The target was inorganic pyrophosphatase from Agrobacterium fabrum.

Target sequence: MRIDAISIGKNPPDDINVIVEVPVGGHPIKYEMDKDAGALIVDRFLYTPMTYPGNYGFVPHTLSDDGDPIDVLICNTRPLVPGCVINVRPIGVMIMEDDGGKDEKILAVPAPKLTQRYDKVHNYTDLPEITLKQIEHFFEHYKDLEPGKWVKMGGWQDVDVAKKLIVEAIERYKTQG

Starting nanobody, numbered sequentially along the chain: QVQLVESGGGVVQPGRSLRLSCAASGFTINDYWSGWYRQAPGKQRELVASIAKYSSYTNYADSVKGRFTISRDNSKNTMYLQMNSLKPEDTAVYYCATREKWGGFKRYYWGQGTQVTVSS

Modelled complex:
Amino acid sequence: MRIDAISIGKNPPDDINVIVEVPVGGHPIKYEMDKDAGALIVDRFLYTPMTYPGNYGFVPHTLSDDGDPIDVLICNTRPLVPGCVINVRPIGVMIMEDDGGKDEKILAVPAPKLTQRYDKVHNYTDLPEITLKQIEHFFEHYKDLEPGKWVKMGGWQDVDVAKKLIVEAIERYKTQG
Amino acid sequence: QVQLVESGGGVVQPGRSLRLSCAASGFTINDYWSGWYRQAPGKQRELVASIAKYSSYTNYADSVKGRFTISRDNSKNTMYLQMNSLKPEDTAVYYCATREKWGGFKRYYWGQGTQVTVSS
Repeated sequence: MRIDAISIGKNPPDDINVIVEVPVGGHPIKYEMDKDAGALIVDRFLYTPMTYPGNYGFVPHTLSDDGDPIDVLICNTRPLVPGCVINVRPIGVMIMEDDGGKDEKILAVPAPKLTQRYDKVHNYTDLPEITLKQIEHFFEHYKDLEPGKWVKMGGWQDVDVAKKLIVEAIERYKTQG
Repeated sequence: QVQLVESGGGVVQPGRSLRLSCAASGFTINDYWSGWYRQAPGKQRELVASIAKYSSYTNYADSVKGRFTISRDNSKNTMYLQMNSLKPEDTAVYYCATREKWGGFKRYYWGQGTQVTVSS
């Protein structure tokens, strides 16, 4: 896959493209493409028995404060194939910190052109409270069995904050990368 | 097969400078996020400075802004930390690190550390 050839979306931050890393309901299994063999190789397991509460990935052509692309959790119920690209719209952001610094995670839903299921979801507060608690619980604890890892949860912020973070990450990428 | 080797630590007087080096082998340092961490006795390890992969984007802890500069020389596969105007509170073991990030999880590769002591 040529990540540099994948666009960020037609109208960022209102729609953005996410490259999927881990499917919803999936265990944290890292795959890596072996270019010489043309095959996916299992690179890493995490020890947790927990599974991801949404499809997880990153936005191409962005650079967050911590020096990595922006992370996105996609709140849909169907598992996506790792490495696929999906157009989404943001609905909020989870604020957290870990042993590597600030660790914000954009919360998003699939774009309306893909499904009408989320047409009434515009802000994270439009999701059931238990869904939000499940997401928080996963990210607070999925590293518990890994040596030296820690997480501090900082709560949720509205879609306007999420969009601001996306715009900032786009501009940072343009000026730094 | 990844190796990171720090050098350049030592004992210096307050107000003086040191330059730490982190030589990478077994991989290309520019392909990874890289950083310097420090750990003082009885304290948690803290991130001091970082530099993004494929980029000149850098970050610094507030306690070192304006005094420390991280840099990378890709021709030598080496990362540096220039430490100016050193204070006694900068005394720590300094570690270089690289990392990859996937699924929200960061996997680090660490050097063995180099001692920096700032005292009169």

All structures were predicted, and every binding outcome was computed from them rather than measured.

## Mutant 1: Y57K/K101W/G103M

In the starting binder, Tyr57 lay against target Leu63, Gly67, Arg172 and Gln176. Lys101 formed salt bridges with target Asp66, Asp71 and Asp103, and the Gly103 backbone hydrogen-bonded to target Glu21 and Tyr52. The mutant was predicted to bind far worse. It had no reliable pose, possibly because two bulky substitutions crowded the CDR3 loop.

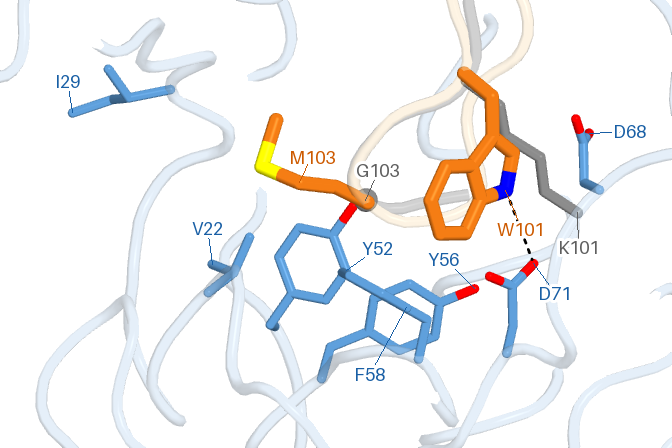
G103M and K101W, with old side chains in gray, new ones in orange and target residues, including Tyr52, Asp68 and Asp71, in blue. In every panel, a dashed line is a polar contact in that particular model; some don't hold up in repeat predictions, and the text doesn't count them.

## Mutant 2: W33H/K101N

Binder Trp33 hydrogen-bonded to the backbone of target Asp66 and touched Gly67, while Lys101 faced the target's aspartates. With both replaced, predicted binding was roughly maintained, and the starting design was kept. His33 preserved the tryptophan's contacts, and Asn101 hydrogen-bonded to target Asp68, perhaps offsetting the lost salt bridges.

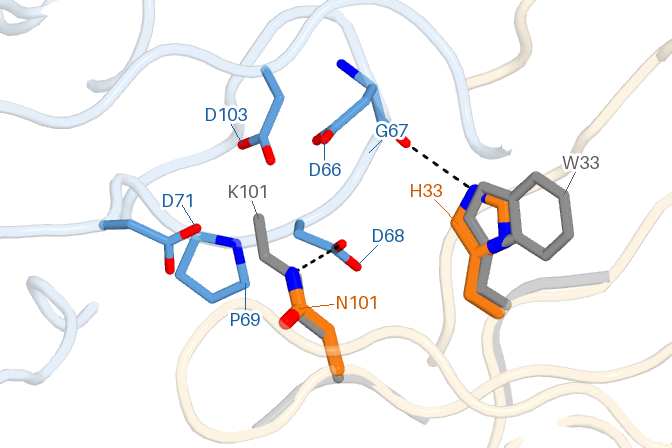
K101N and W33H beside target Asp66, Gly67, Asp68 and Asp71.

## Mutant 3: E100Y/R107Q

Binder Glu100 formed a salt bridge with target Lys30, and Arg107 rested against target Arg44. The mutations loosened the binder's modelled hold. Tyr100 met target Tyr31 and Leu40, and Gln107 hydrogen-bonded to target Lys30. These gains apparently could not repay the loss of the salt bridge and of binder Trp102's packing.

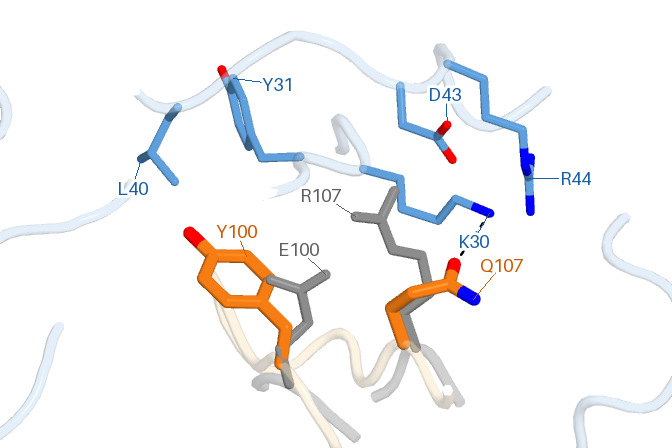
E100Y and R107Q with target Lys30, Tyr31, Leu40 and Arg44.

## Mutant 4: R99Y/R107Y

Binder Arg99 paired with target Asp68 and bonded to the Asp66 backbone, whereas Arg107 sat beside a like charge, target Arg44. R99Y/R107Y was expected to raise affinity and became the best design so far. Tyr99 hydrogen-bonded to both former partners, and Tyr107 still lay against target Arg44. Relief of charge repulsion was a plausible cause, although neither mutation was tested alone.

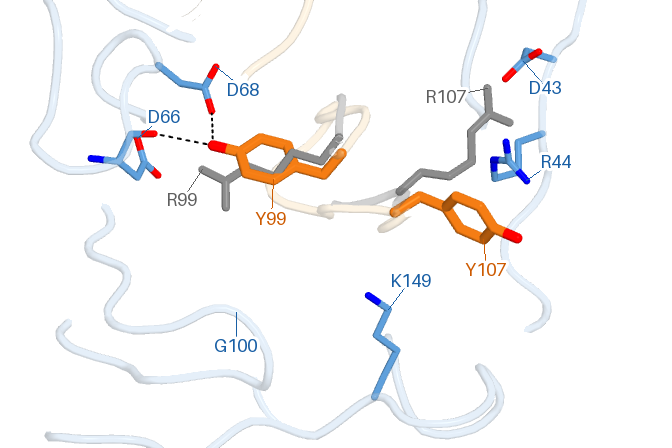
R99Y and R107Y near target Arg44, Asp66 and Asp68.

## Mutant 5: S55L/K106R/Y107W

Binder Ser55 hydrogen-bonded to target Gln176, Lys106 engaged target Asp66 and Lys149, and Tyr107 touched target Arg44. Computed affinity declined steeply from the best design so far. All three replacements added bulk, but without a dependable pose the cause remained unclear.

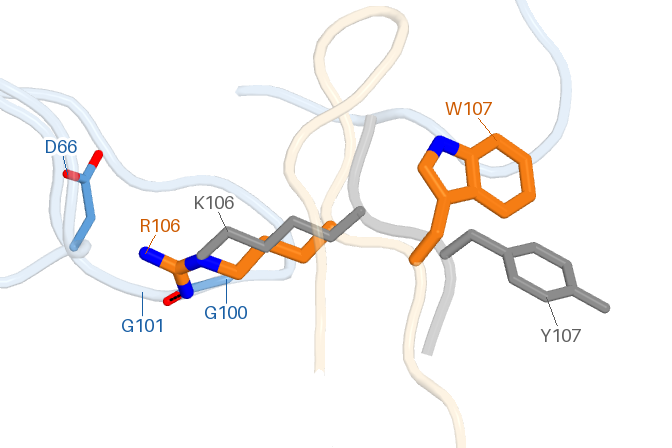
K106R and Y107W with target Asp66, Gly100 and Gly101, the old binder overlaid on the new pose.

## Mutant 6: W33H/Y54R/K101N

Binder Trp33 bonded to the target's Asp66 backbone, Lys101 paired with target Asp66 and Asp71, and Tyr54 had no stable partner. The mutant was predicted to bind better and was carried forward. His33 and Asn101 both hydrogen-bonded to target Asp68, and Asn101 also to Asp66, while Arg54 made no lasting contact. The binder's framework now reached target Trp150 and Asp99. Smaller polar residues may have suited this acidic loop, although W33H/K101N had been neutral in the starting design.

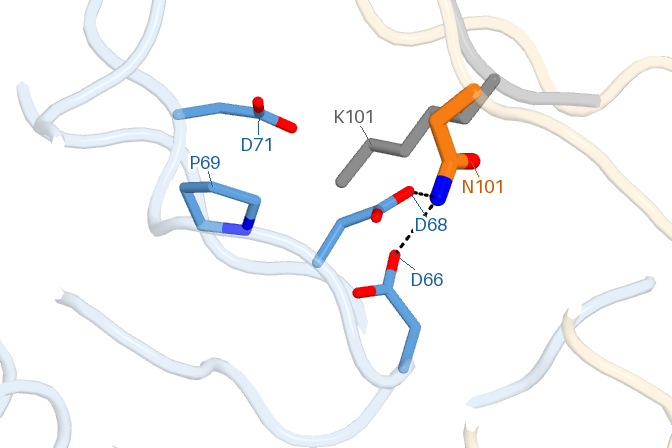
K101N among target Asp66, Asp68, Pro69 and Asp71.

## Mutant 7: N59R/W102F/Y108L

Binder Asn59 grazed target Asp65, and Trp102 lay against target Glu21, Lys30 and Tyr31 while bonding to the Ile29 backbone. Tyr108 engaged target Asp99 and Lys149. With these mutations, predicted binding was greatly reduced. Phe102 still packed extensively, but Arg59 and Leu108 hardly reached the target. The loss of hydrogen bonds from Trp102, Tyr108 and the framework probably contributed.

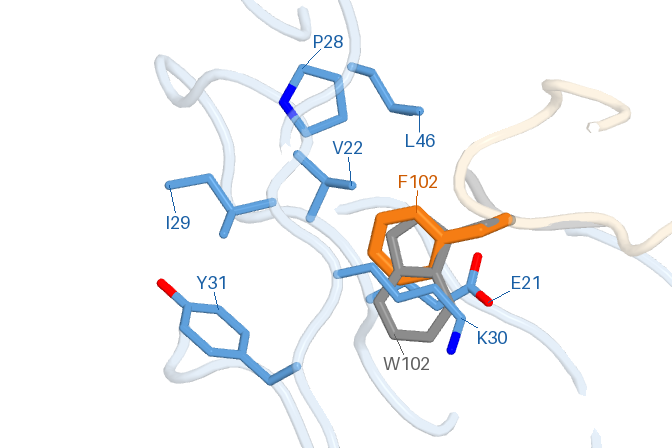
W102F with target Glu21, Ile29, Lys30, Tyr31 and Leu46.

## Mutant 8: S55I/S56N

Binder Ser55 and Ser56 each only brushed target Gln176. The modelled hold stayed about the same, and the mutations were not retained. Ile55 skimmed target Leu63, Gln176 and Gly177, and Asn56 found no consistent partner, suggesting that little had changed at this edge.

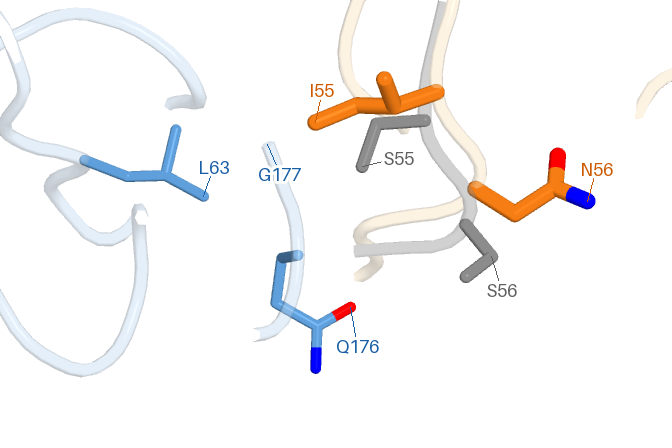
S55I and S56N near target Leu63, Gln176 and Gly177.

## Mutant 9: G103F/K106H

Binder Gly103 bonded through its backbone to target Glu21 and Tyr52, and Lys106 formed a salt bridge with target Asp66. G103F/K106H was expected to lower affinity sharply. Phe103 packed among target Val22, Ile29 and Leu46 but lost the Glu21 bond, and His106 offered target Asp66 only a hydrogen bond. The added packing seemingly could not replace these polar interactions and the lost framework contacts.

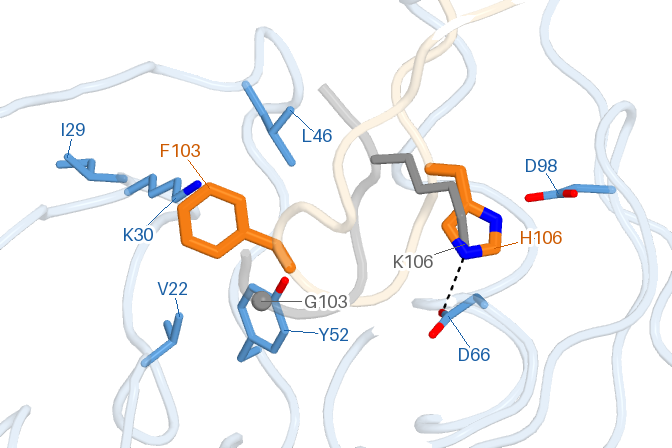
G103F and K106H with target Val22, Ile29, Tyr52 and Asp66.

## Mutant 10: K106N/Y108N

Binder Lys106 paired with target Asp66, Tyr108 hydrogen-bonded to target Asp99, and both contacted target Lys149. Computed affinity fell far below the best design so far, and no credible pose emerged. Short, neutral asparagines probably lacked the reach and charge for these partners.

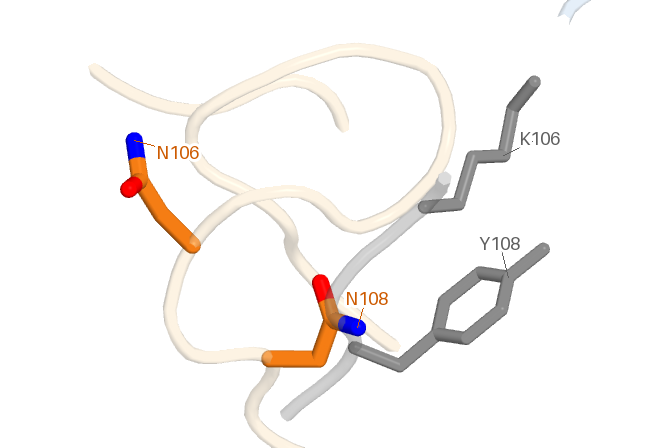
K106N and Y108N, with the old binder superimposed on the new pose.

## Mutant 11: W102V/G103L

Binder Trp102 contacted target Glu21 and Ile29 through Tyr31, beside Gly103's backbone bonds to target Glu21 and Tyr52. The mutant was predicted to bind about equally and was not adopted. The pose shifted, with Leu103 covering target Glu21, Val22, Pro28, Ile29 and Lys30, and Val102 touching target Lys30 and Leu46. Shrinking one residue may have let its neighbour take over the packing.

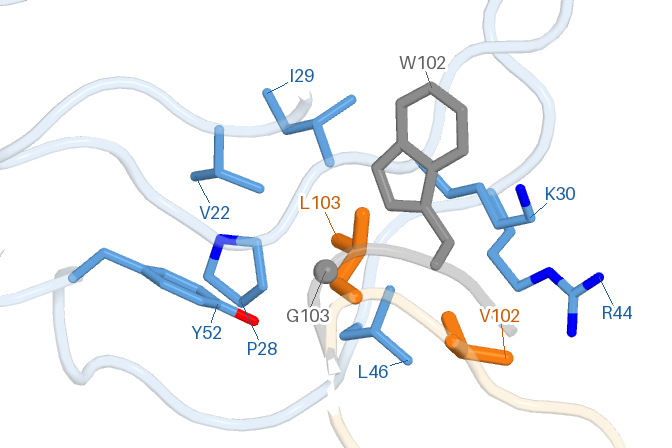
G103L and W102V with target Val22, Ile29, Lys30 and Leu46.

## Mutant 12: H33Y/Y107N

Binder His33 hydrogen-bonded to target Asp68, and Tyr107 lay across target Lys30, Arg44 and Leu46. With H33Y/Y107N applied, predicted binding was much weaker. Tyr33 kept its packing but not the hydrogen bond, while Asn107 bonded to target Arg44 but left Leu46. Either loss could have mattered.

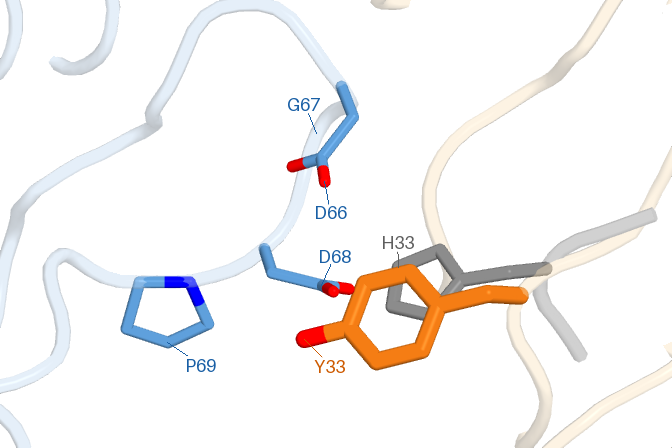
H33Y beside target Asp66, Gly67, Asp68 and Pro69.

## Mutant 13: H33Y/Y99R

Binder His33 contacted target Gly67 and Asp68, and Tyr99 bonded to the target's Asp66 backbone. The modelled hold loosened. Arg99 regained its salt bridge with target Asp68, but Tyr33 touched only target Gly67, and framework contacts disappeared. This second decline involving H33Y hinted that tyrosine fitted poorly there.

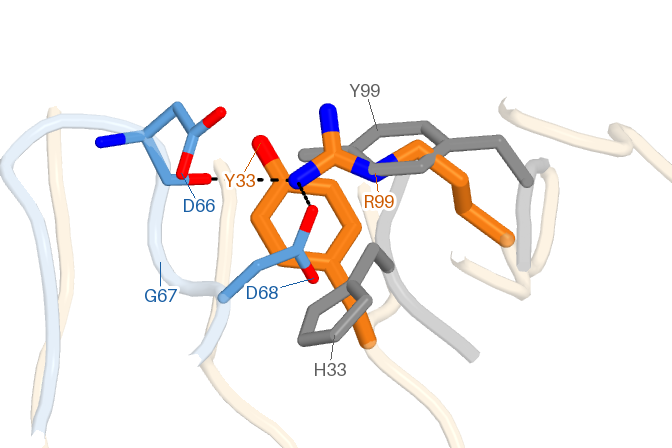
H33Y and Y99R with target Asp66, Gly67 and Asp68.

## Mutant 14: S55I/W102F/G104I

Binder Ser55 grazed target Gln176, Trp102 packed around target Lys30, and the Gly104 backbone bonded to target Tyr142. The mutations were expected to lower affinity severely, and the binder could not be placed reliably. G104I was a likely suspect, since a branched side chain would restrict a loop built around glycine, but W102F had also accompanied an earlier large decline.

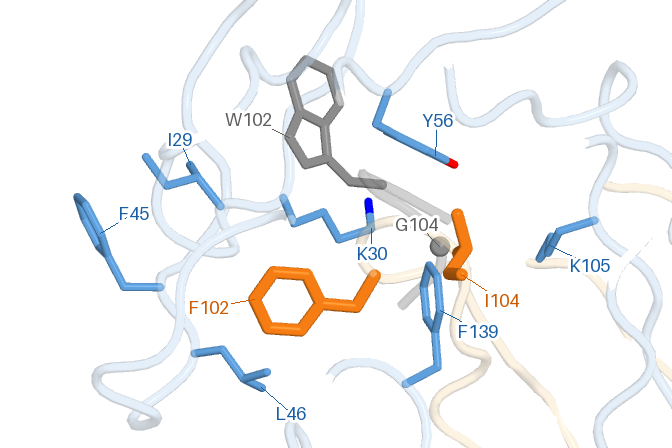
W102F and G104I near target Ile29, Lys30, Leu46 and Phe139.

## Mutant 15: H33R/K106W

Binder His33 and Lys106 engaged target Asp68 and Asp66, respectively. Computed affinity showed a large decline from the best design so far. The pose was uncertain, but tryptophan cannot form lysine's salt bridge, which offered one explanation.

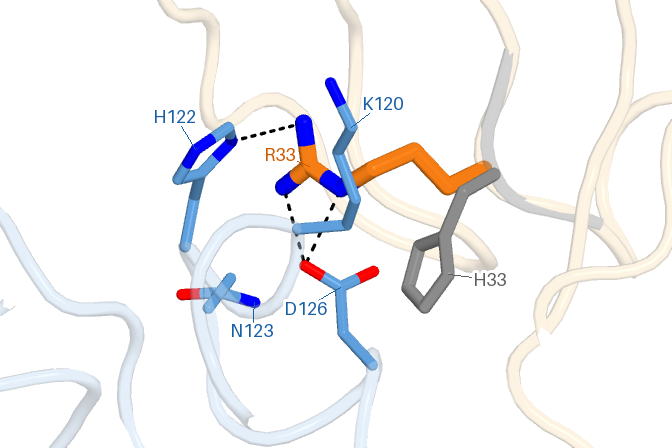
H33R with target Lys120, His122, Asn123 and Asp126, the old binder overlaid on the new pose.

## Mutant 16: H33W/N101K

Binder His33 and Asn101, both hydrogen-bonded to target Asp68, reverted to their starting identities. The mutant was predicted to bind about equally and was not kept. Trp33 bonded to the target's Asp66 backbone, and Lys101 paired with target Asp68 and Asp71, perhaps balancing the lost framework contacts. Y54R, still present, may therefore have contributed to mutant 6, although no contact explained how.

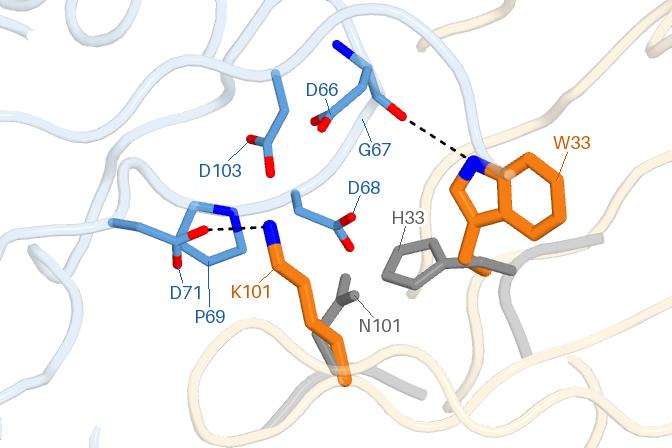
N101K and H33W with target Asp66, Gly67, Asp68 and Asp71.

## Mutant 17: N59Y/G103S

Binder Asn59 lightly touched target Asp65, and Gly103 bonded to target Glu21 and Tyr52. With both mutated, predicted binding dropped sharply, leaving no trustworthy pose. Even serine may have been too large beside binder Trp102, though Tyr59 could also have been responsible.

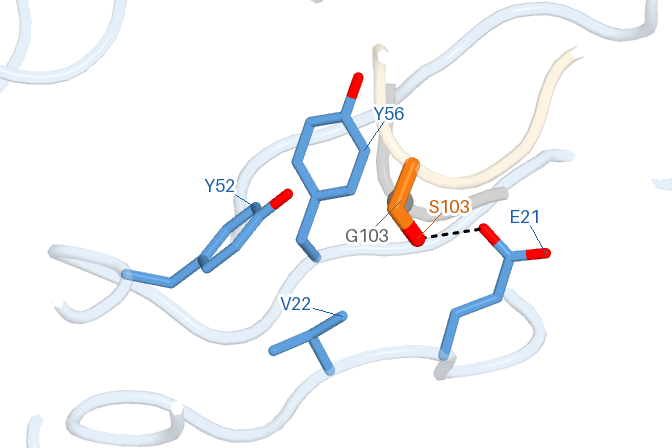
G103S among target Glu21, Val22, Tyr52 and Tyr56.

## Mutant 18: Y107H/Y108E

Binder Tyr107 covered target Lys30, Arg44 and Leu46, and Tyr108 contacted target Asp99 and Lys149. The modelled hold loosened greatly, and no pose was well defined. Reduced aromatic packing and a negative charge near target Asp99 were possible causes.

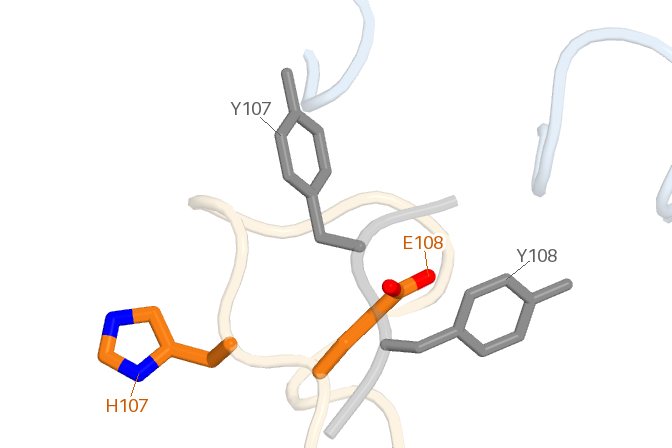
Y107H and Y108E, with the old binder superimposed on the new pose.

## Mutant 19: S34T/S55I

Binder Ser34 had no persistent target contact, and Ser55 only brushed target Gln176. S34T/S55I was expected to raise affinity and was retained. Ile55 settled against target Leu63, a hydrophobic pairing, while Thr34 remained without a partner. Because S55I had been neutral alongside S56N, Thr34 may have helped indirectly, or Asn56 may have masked a benefit.

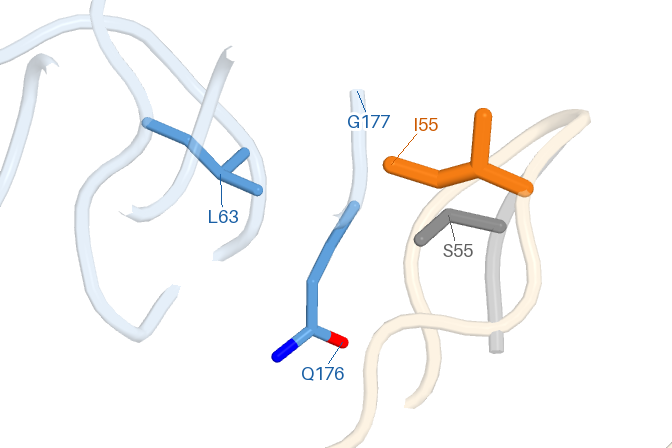
S55I beside target Leu63, Gln176 and Gly177.

## The final design and the target's preferences

Mutant 19 was the best design overall. It carried W33H/S34T/Y54R/S55I/R99Y/K101N/R107Y, had a confidently modelled interface, and was predicted to bind far better than the starting nanobody.

Final sequence: QVQLVESGGGVVQPGRSLRLSCAASGFTINDYHTGWYRQAPGKQRELVASIAKRISYTNYADSVKGRFTISRDNSKNTMYLQMNSLKPEDTAVYYCATYENWGGFKYYYWGQGTQVTVSS

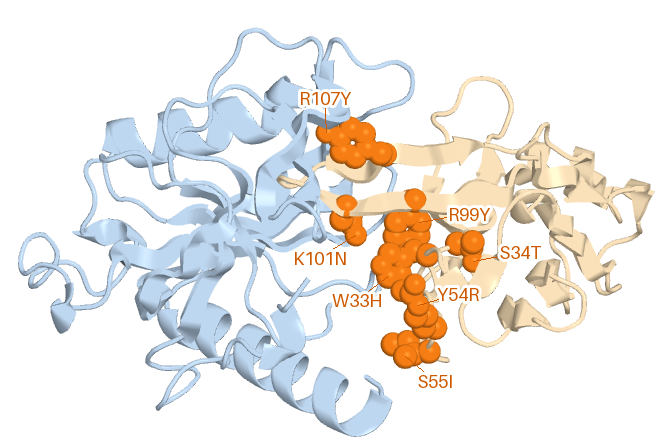
The final complex, with the target in pale blue, the binder in pale orange and side chains that differ from the start as orange spheres.

The predictions favored an interface carried mainly by CDR3. The target's acidic loop around Asp66 and Asp68 suited hydrogen-bond donors, namely binder His33, Tyr99 and Asn101, although Trp33 with Lys101 served about equally. Binder Lys106 and Glu100 supplied salt bridges to target Asp66 and Lys30. Aromatic residues at binder positions 102, 105, 107 and 108 provided packing, while Gly103 and Gly104 offered backbone hydrogen bonds. In CDR2, Ile55 and Tyr57 gave target Leu63 nonpolar partners.

The predictions disfavored mutants that replaced binder Lys106, Tyr107 or Tyr108, or placed tyrosine at position 33, and they appeared to prefer a neutral ring to a positive charge beside target Arg44. Adding a side chain at binder position 103 or 104 was tolerated only when Leu103 came with the smaller Val102. Since mutations were always tested in combination, these preferences remained inferences.